# Mutating an antibody against the bacterial UPF0235 protein C4532_01160

The target, whose residues carry no prefix: MAYLQGTEQGTVVNVRVQPRSSVNGVAGVADDCLKVRVNAPPIEGAANEACRELLAKAFGIGKARVEILSGSKSRTKRILLKNLDEGTASDRIARLLQEYRPKR

The starting antibody Fv, with heavy (H:) and light (L:) chains each numbered sequentially: VH: EVQLVESGGGLVQPGGSLRLSCAASGFTISSYAMHWVRQAPGKGLEWLGEIIPYYGKADYADSVKGRFTISADTSKNTAYLQMNSLRAEDTAVYYCARYFLGRNGISIGYWGQGTLVTVSS VL: DIQMTQSPSSLSASVGDRVTITCRASQDISDFFAWYQQKPGKAPKLLIYSATSLQSGVPSRFSGSGSGTDFTLTISSLQPEDFATYYCQQDYDLPYTFGQGTKVEIK

Predicted structure:
Amino acid sequence: MAYLQGTEQGTVVNVRVQPRSSVNGVAGVADDCLKVRVNAPPIEGAANEACRELLAKAFGIGKARVEILSGSKSRTKRILLKNLDEGTASDRIARLLQEYRPKR
Amino acid sequence: EVQLVESGGGLVQPGGSLRLSCAASGFTISSYAMHWVRQAPGKGLEWLGEIIPYYGKADYADSVKGRFTISADTSKNTAYLQMNSLRAEDTAVYYCARYFLGRNGISIGYWGQGTLVTVSS
Amino acid sequence: DIQMTQSPSSLSASVGDRVTITCRASQDISDFFAWYQQKPGKAPKLLIYSATSLQSGVPSRFSGSGSGTDFTLTISSLQPEDFATYYCQQDYDLPYTFGQGTKVEIK
Repeated sequence: MAYLQGTEQGTVVNVRVQPRSSVNGVAGVADDCLKVRVNAPPIEGAANEACRELLAKAFGIGKARVEILSGSKSRTKRILLKNLDEGTASDRIARLLQEYRPKR
Repeated sequence: EVQLVESGGGLVQPGGSLRLSCAASGFTISSYAMHWVRQAPGKGLEWLGEIIPYYGKADYADSVKGRFTISADTSKNTAYLQMNSLRAEDTAVYYCARYFLGRNGISIGYWGQGTLVTVSS
Repeated sequence: DIQMTQSPSSLSASVGDRVTITCRASQDISDFFAWYQQKPGKAPKLLIYSATSLQSGVPSRFSGSGSGTDFTLTISSLQPEDFATYYCQQDYDLPYTFGQGTKVEIK
């Protein structure tokens, strides 16, 4: 997955955040980023916390394991999922993307 | 075998500074988040902060933010807690700790023996 | 911050008793929860992680249950070496927080 990279510290995710959404949710993949929508204003603290909670839920880990490495003031962020291997991360997000997309 | 050894505790006056060390063996600290936890005499446990040594990224509890700094020297396999502007309420045993990685999740599972810091005039 | 409230703060029990300690989180933390045992002058020892998973080397008389906000540590038959202080801890979000502790004393 171009938006996931396994490391010894866990999995790094490239994320594009869309603030001020009516829903919180994973919104697909574009431009080598996992797109997410958060119901939060585009104020650093609010969007970052909404993003951390969304990713914690999406990847099935505690919020403490979601660490913003860079892009705290940007819609594009590099985020570490601490101690979550890439294979597990990929499996979890792939299922989530399938479940939340309309089937044909 | 994972081992953590704290050192550098002692008696210090209010307003003073002290640096604690946590020498790690049996693993490379660049691969794990390292934690500091303290326990005042007769009291419970208080998490102080963590560092991800590979990224140099630290997080702190509000009670010590701005006064304490967590750092790591991966070449020495050692984490540090720099404590400034010490107060009487900082008197405690200070532990360093590391994650245990289990099949069903993770938790803090490796602790040093602790080092006592006493802040008194 | 997520507050962790243990009950009781202390208890007295005899060898062989069934002991139950509870912990309540101020918000849903799923199973991101651990129990620790601490004896005087020693570092805490991890007993149970992920709410219900027994750490290696911990006797099977220890068990954990719960998810969400309510968690329980049970010692099915108290042994002399189990007289200690027990702490719950959430590891869902930073700062990590501990319960105030439950001291288990001999009756």

All structures and binding effects here are computed predictions, not measurements.

## The light chain's third loop and CDR-H2

Step 1. Do you estimate that H:S31->G, L:D91->T, L:D93->Y and L:L94->P together improve, impair or maintain binding?

Prediction: They likely impair it. Originally, H:S31 hydrogen-bonds to E8, L:D91 grazes G62 and A64, L:D93 forms salt bridges with R52 and K63, and L:L94 rests on A64. The variant has no reliable pose. Losing the serine hydroxyl and the acidic side chain facing R52 could both matter, but the four mutations cannot be separated here.

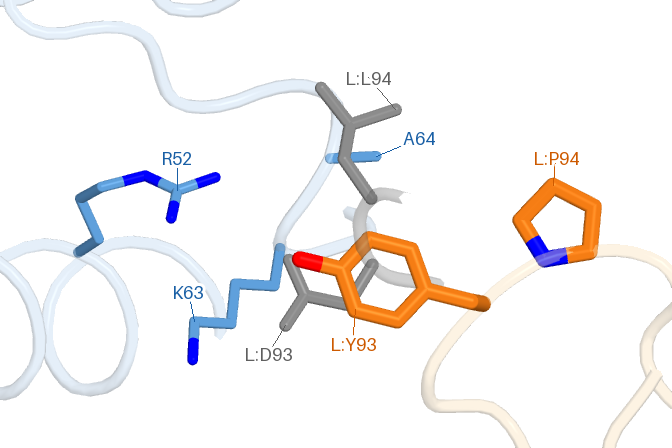
L:D93->Y and L:L94->P near R52, K63 and A64, with old side chains gray, new ones orange and target residues blue. Only one of the repeated predictions is pictured each time, with dashes for its possible hydrogen bonds; some don't hold up in repeat predictions, and the text doesn't count them.

Step 2. Does L:L94->P alone make the antibody less effective at binding?

Prediction: Yes, less effective. The leucine sits against A64, and with proline the model cannot place the antibody confidently. Proline may distort CDR-L3, whose nearby backbone hydrogen-bonds to the target.

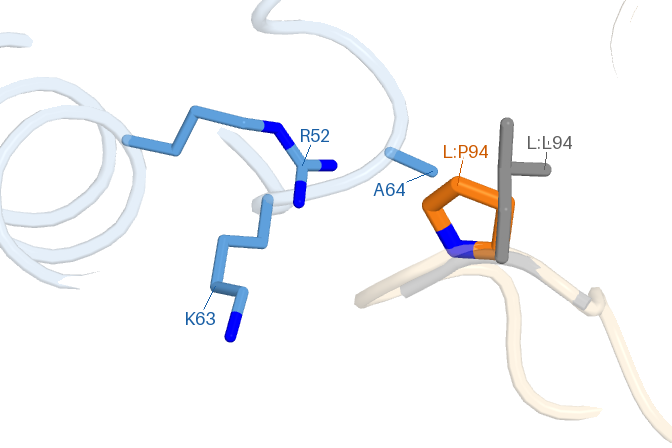
L:L94->P beside R52, K63 and A64, overlaid on the earlier pose.

Step 3. Would you expect H:Y55->V to destabilise the complex?

Prediction: Yes, it is likely destabilised. In CDR-H2, the tyrosine lies against Q9 and the strand residues L69 and L80. No dependable pose emerges with valine, which is probably too short to cover those leucines.

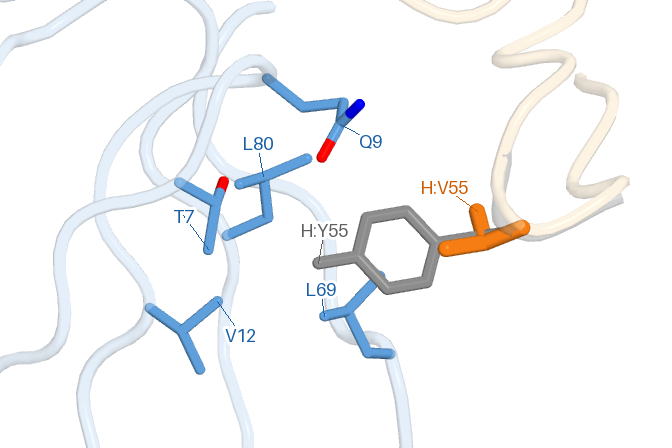
H:Y55->V near T7, Q9, V12, L69 and L80, overlaid on the earlier pose.

Step 4. Would the antibody bind better or worse after L:D93->P?

Prediction: Worse, apparently. Although close to the like-charged E49, the aspartate pairs with R52 and K63 on the target's helices. Proline removes that charge and constrains the backbone, and either could explain why the variant's placement is uncertain.

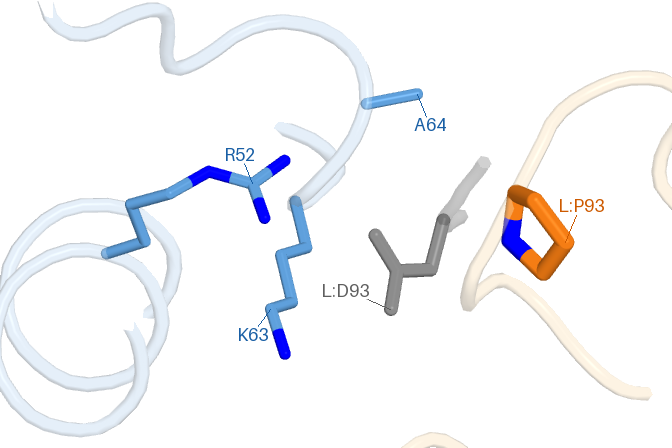
L:D93->P beside R52, K63 and A64.

## The heavy chain loops and the light chain's aromatics

Step 5. In the computational model, does H:Y54->L tighten or loosen the complex?

Prediction: It tightens it greatly. Tyrosine only leans on Q9, whereas leucine keeps that contact and adds a backbone hydrogen bond to it. CDR-H1 rearranges too: H:S30 switches its hydrogen bond from Q9 to E8, and H:S31 trades E8 for a backbone bond to N83. H:Y55 leaves Q9. The smaller side chain may let both loops settle more comfortably. This becomes the working design.

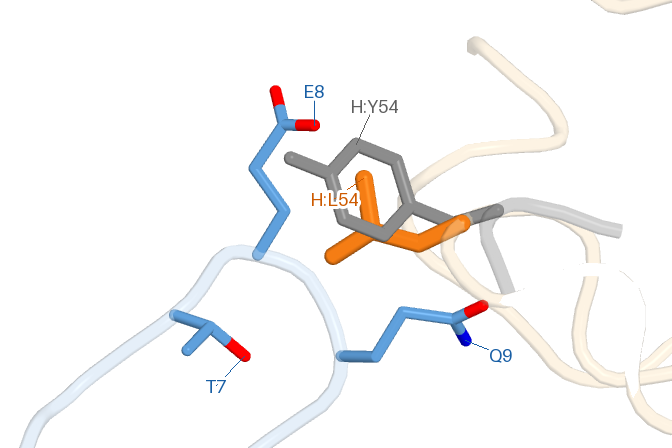
H:Y54->L beside T7, E8 and Q9.

Step 6. Does a variant with H:Y99->F and L:D91->N retain, exceed or fall short of the working design's binding?

Prediction: It falls far short. H:Y99, in CDR-H3, only brushes R65, K82 and N83, and L:D91 only brushes A64, yet the variant yields no trustworthy pose. Such faint contacts do not explain so large a loss.

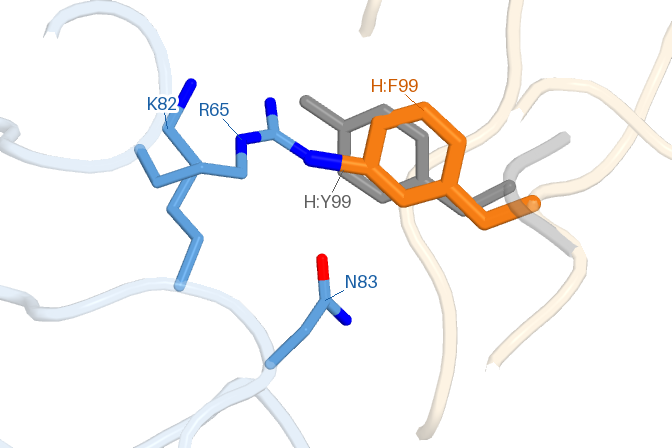
H:Y99->F near R65, K82 and N83.

Step 7. Are H:Y55->F and L:F32->I likely to improve, impair or maintain binding?

Prediction: They likely improve it greatly. Without its hydroxyl, the ring at H:55 keeps L69 and L80 and also reaches T7 and V12, a largely nonpolar patch that should suit phenylalanine. In CDR-L1, isoleucine keeps G62 but loses I61. Elsewhere, H:Y99 gains a hydrogen bond to K82. Neither mutation can be credited alone, and both enter the working design.

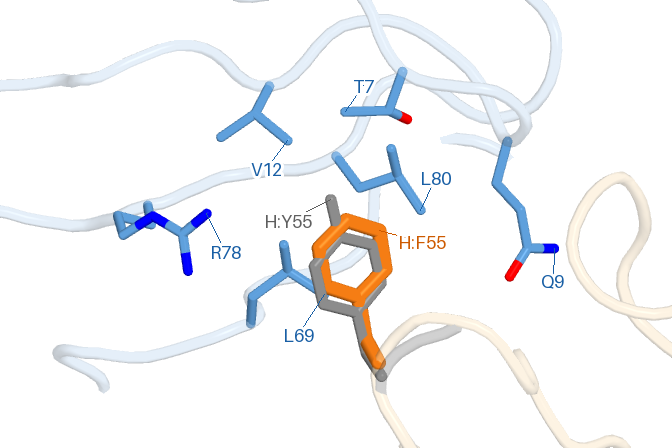
H:Y55->F among T7, Q9, V12, L69, R78 and L80.

Step 8. Does L:Y92->W make the antibody a less effective binder?

Prediction: Yes, less effective. The tyrosine hydrogen-bonds to E53 and lies on G62 and K63, while its backbone pairs with those of K63 and A64. Tryptophan spreads onto A56 and K57 but gives up the hydrogen bonds to E53 and A64. The pose shifts, and H:E50 swaps its salt bridge from K82 to R65. Extra surface apparently does not repay the lost polar fit.

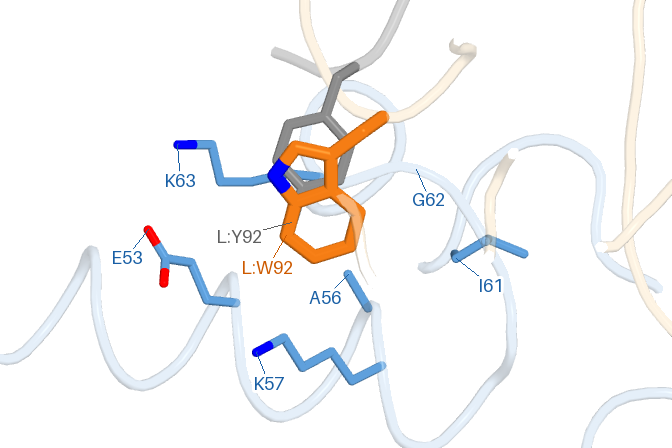
L:Y92->W among E53, A56, K57, I61, G62 and K63.

Step 9. Would you expect H:L54->Y with H:L101->F to destabilise the complex?

Prediction: Yes, it is likely much less stable. Tyrosine still touches Q9 but loses the backbone hydrogen bond, while phenylalanine at H:101 meets N83 just as leucine does. H:I52 also loses E67, and H:Y99 its bond to K82. This fits step 5's preference for leucine at H:54, though H:F101 may contribute.

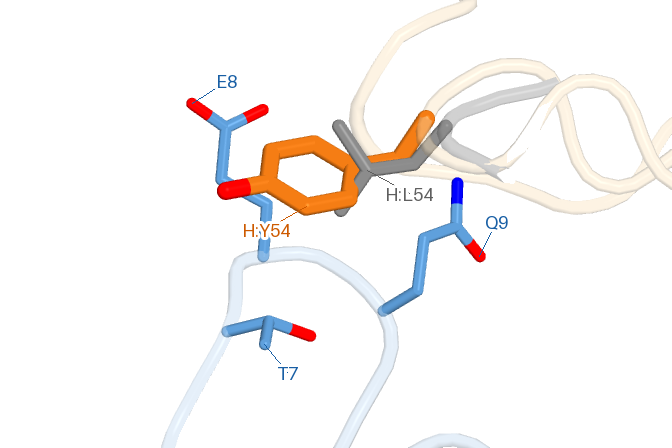
H:L54->Y beside T7, E8 and Q9.

## The rim near E8 and the loop at I61

Step 10. Would binding be better or worse after H:T28->R?

Prediction: Neither, it should be similar. The CDR-H1 threonine hardly reaches E8, while arginine forms a salt bridge with it. At the rim, competition from water and the cost of ordering a flexible side chain may cancel the gain. The working design keeps threonine.

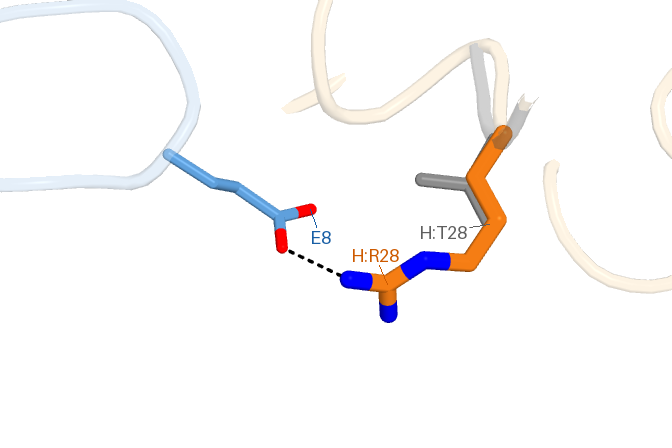
H:T28->R beside E8.

Step 11. In the model, do H:S30->N, H:A58->T, L:I32->F and L:L94->H tighten or loosen the complex?

Prediction: They tighten it. Asparagine preserves the hydrogen bond to E8, histidine takes leucine's place against A64, and H:58 has no lasting target contact either way. The restored L:F32 regains I61. Elsewhere, H:S31 gains a backbone hydrogen bond to Q9, H:K57 bonds to the backbone of I68, and H:D59 no longer sits close to the like-charged E67. The gain belongs to the set, and all four join the working design.

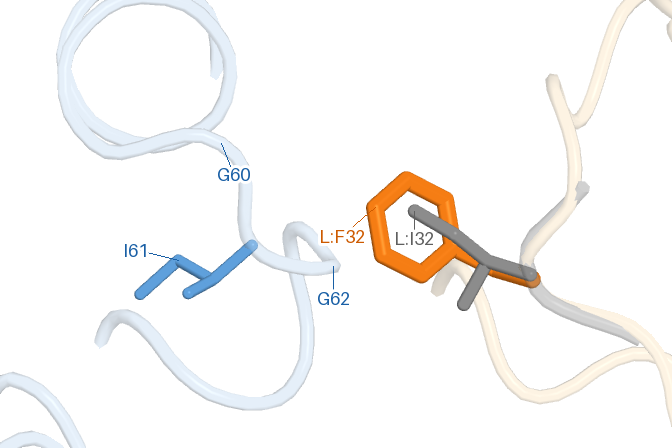
L:I32->F beside G60, I61 and G62.

## The strand face and its surroundings

Step 12. Does the variant with H:I52->E and H:L54->S retain, exceed or fall short of the working design's binding?

Prediction: It falls far short. H:I52 nestles among Q9, E67, L80 and K82, with H:L54 against Q9, and the variant finds no convincing pose. Glutamate could in principle pair with K82, but it would bring negative charge near E67 and L80. Serine also removes nonpolar bulk, so the cause may be shared.

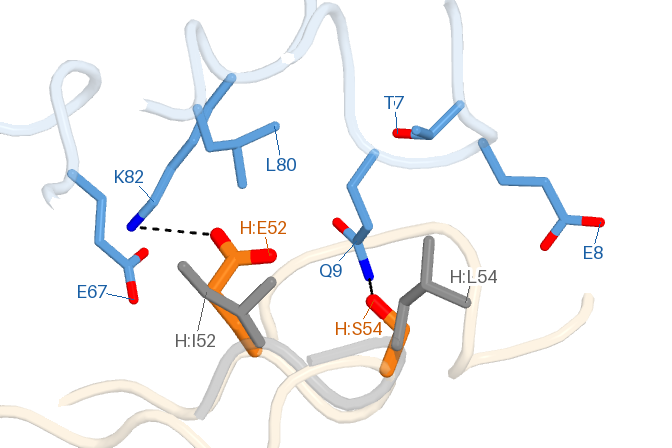
H:I52->E and H:L54->S near T7, E8, Q9, E67, L80 and K82.

Step 13. Do you estimate that L:F32->L improves, impairs or maintains binding?

Prediction: It likely impairs it. Like isoleucine earlier, leucine touches G62 but misses I61, and L:Y92 loses its hydrogen bond to E53. The ring seems to span this target loop better, which suggests that step 7 gained despite its light chain mutation.

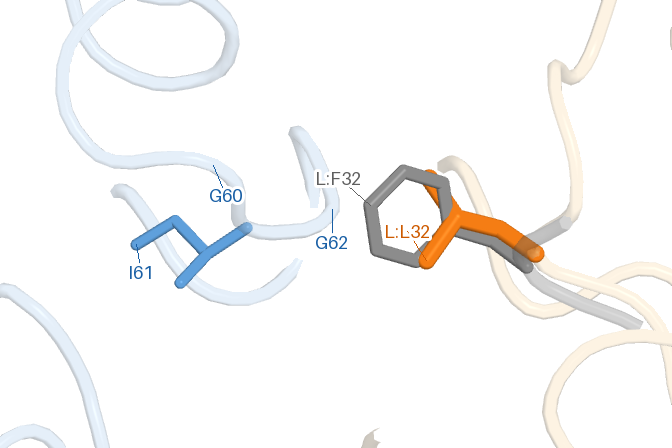
L:F32->L beside G60, I61 and G62.

Step 14. Do H:I106->L and L:D93->Q make the antibody less effective at binding?

Prediction: Yes, far less effective. Leucine in CDR-H3 keeps R65 and adds N83, but H:L101 loses N83, H:Y99 moves its hydrogen bond from K82 to N83, and H:S31 loses its bond to Q9. Glutamine hydrogen-bonds to K63 but cannot form the aspartate's salt bridges with R52 and K63. The lost charge is a plausible cause, though the CDR-H3 rearrangement could also be costly.

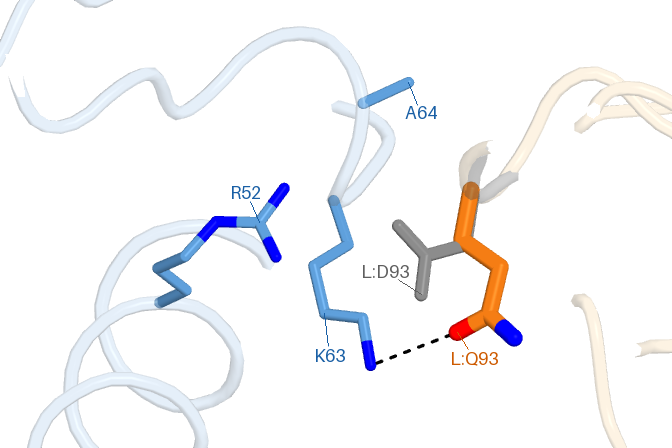
L:D93->Q beside R52, K63 and A64.

Step 15. Would you expect H:I52->D with H:F55->W to destabilise the complex?

Prediction: Yes, probably severely. The original pair covers L80 and its surroundings, including V12, L69, E67 and K82, and the variant cannot be placed with confidence. Aspartate again puts an acid near E67, and tryptophan may be too bulky, but neither is tested alone.

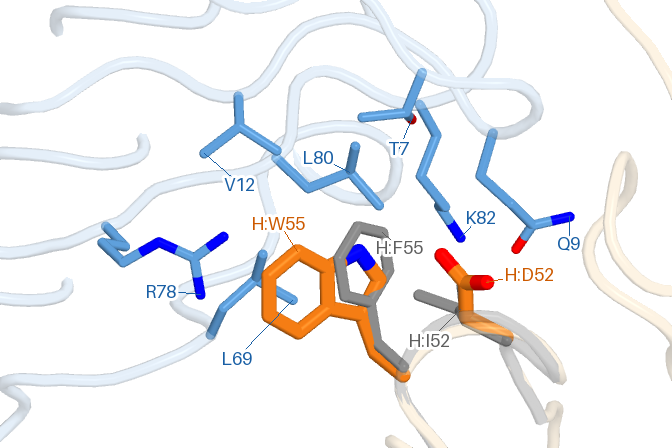
H:F55->W and H:I52->D near T7, Q9, V12, L69, R78, L80 and K82, overlaid on the earlier pose.

Step 16. Would the antibody bind better or worse after H:Y99->L and L:Y92->P?

Prediction: Much worse, apparently. H:Y99 rests on and hydrogen-bonds to K82, while L:Y92 holds E53 and the G62–A64 stretch. No reliable pose remains. Both replacements lack the ring and hydroxyl, and proline has no backbone NH to donate, so either site could be responsible.

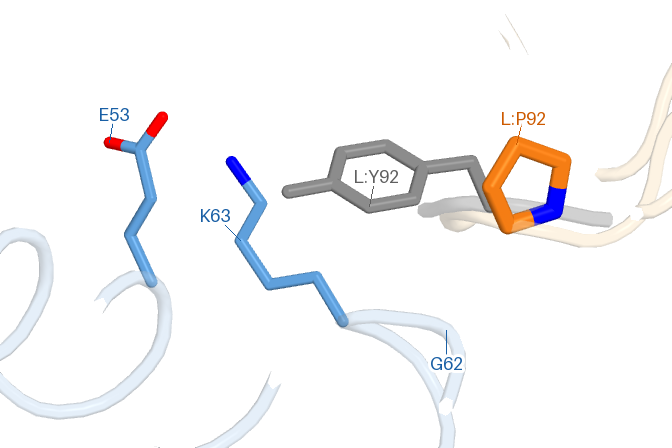
L:Y92->P beside E53, G62 and K63.

Step 17. In the model, do H:A33->T and H:I52->V tighten or loosen the complex?

Prediction: They loosen it. Threonine in CDR-H1, like alanine, only skims the target. Valine keeps Q9 but no longer reaches E67, L80 or K82. The backbone hydrogen bonds from H:S31 and H:Y32 to Q9 disappear, as does the bond between H:Y99 and K82. Valine may underfill the site, though threonine could also disturb its loop.

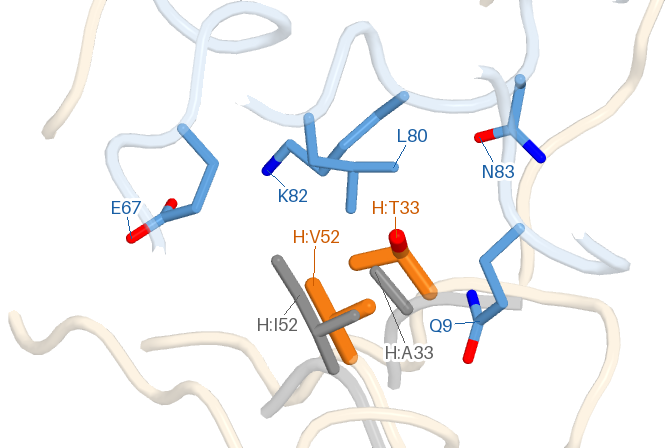
H:I52->V and H:A33->T near Q9, E67, L80, K82 and N83.

## The whole interface

The best design comes from step 11 and is predicted to bind far better than the start, in a confidently modelled complex. It carries H:S30->N, H:Y54->L, H:Y55->F, H:A58->T and L:L94->H, with L:F32 back as it began.

Its sequence: VH: EVQLVESGGGLVQPGGSLRLSCAASGFTINSYAMHWVRQAPGKGLEWLGEIIPLFGKTDYADSVKGRFTISADTSKNTAYLQMNSLRAEDTAVYYCARYFLGRNGISIGYWGQGTLVTVSS VL: DIQMTQSPSSLSASVGDRVTITCRASQDISDFFAWYQQKPGKAPKLLIYSATSLQSGVPSRFSGSGSGTDFTLTISSLQPEDFATYYCQQDYDHPYTFGQGTKVEIK

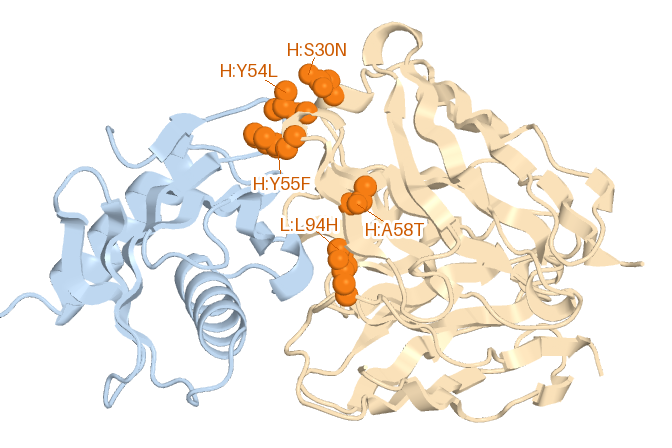
The final complex, with the target pale blue, the antibody pale orange and side chains that differ from the start as orange spheres.

On the target's strand face and neighbouring loops, the predictions favor well-sized nonpolar side chains: isoleucine at H:52 between E67, L80 and K82, leucine at H:54 against Q9, and phenylalanine at H:55 over V12, L69 and L80. Hydrogen bonds surround them, from CDR-H1 to E8, Q9 and N83, and from H:Y99 to K82.

On the helical side, they favor phenylalanine at L:32 across I61 and G62, tyrosine at L:92 bonding to E53 and the K63–A64 backbone, and aspartate at L:93 facing R52 and K63. L:94 appears to accept leucine or histidine.

They argue against proline at L:92–94, valine at H:55, tryptophan at L:92 and leucine at L:32. Acids or valine at H:52, and replacements for H:Y99, also look unpromising, though they appear only alongside other mutations. An added salt bridge to E8 at the rim brings no predicted gain.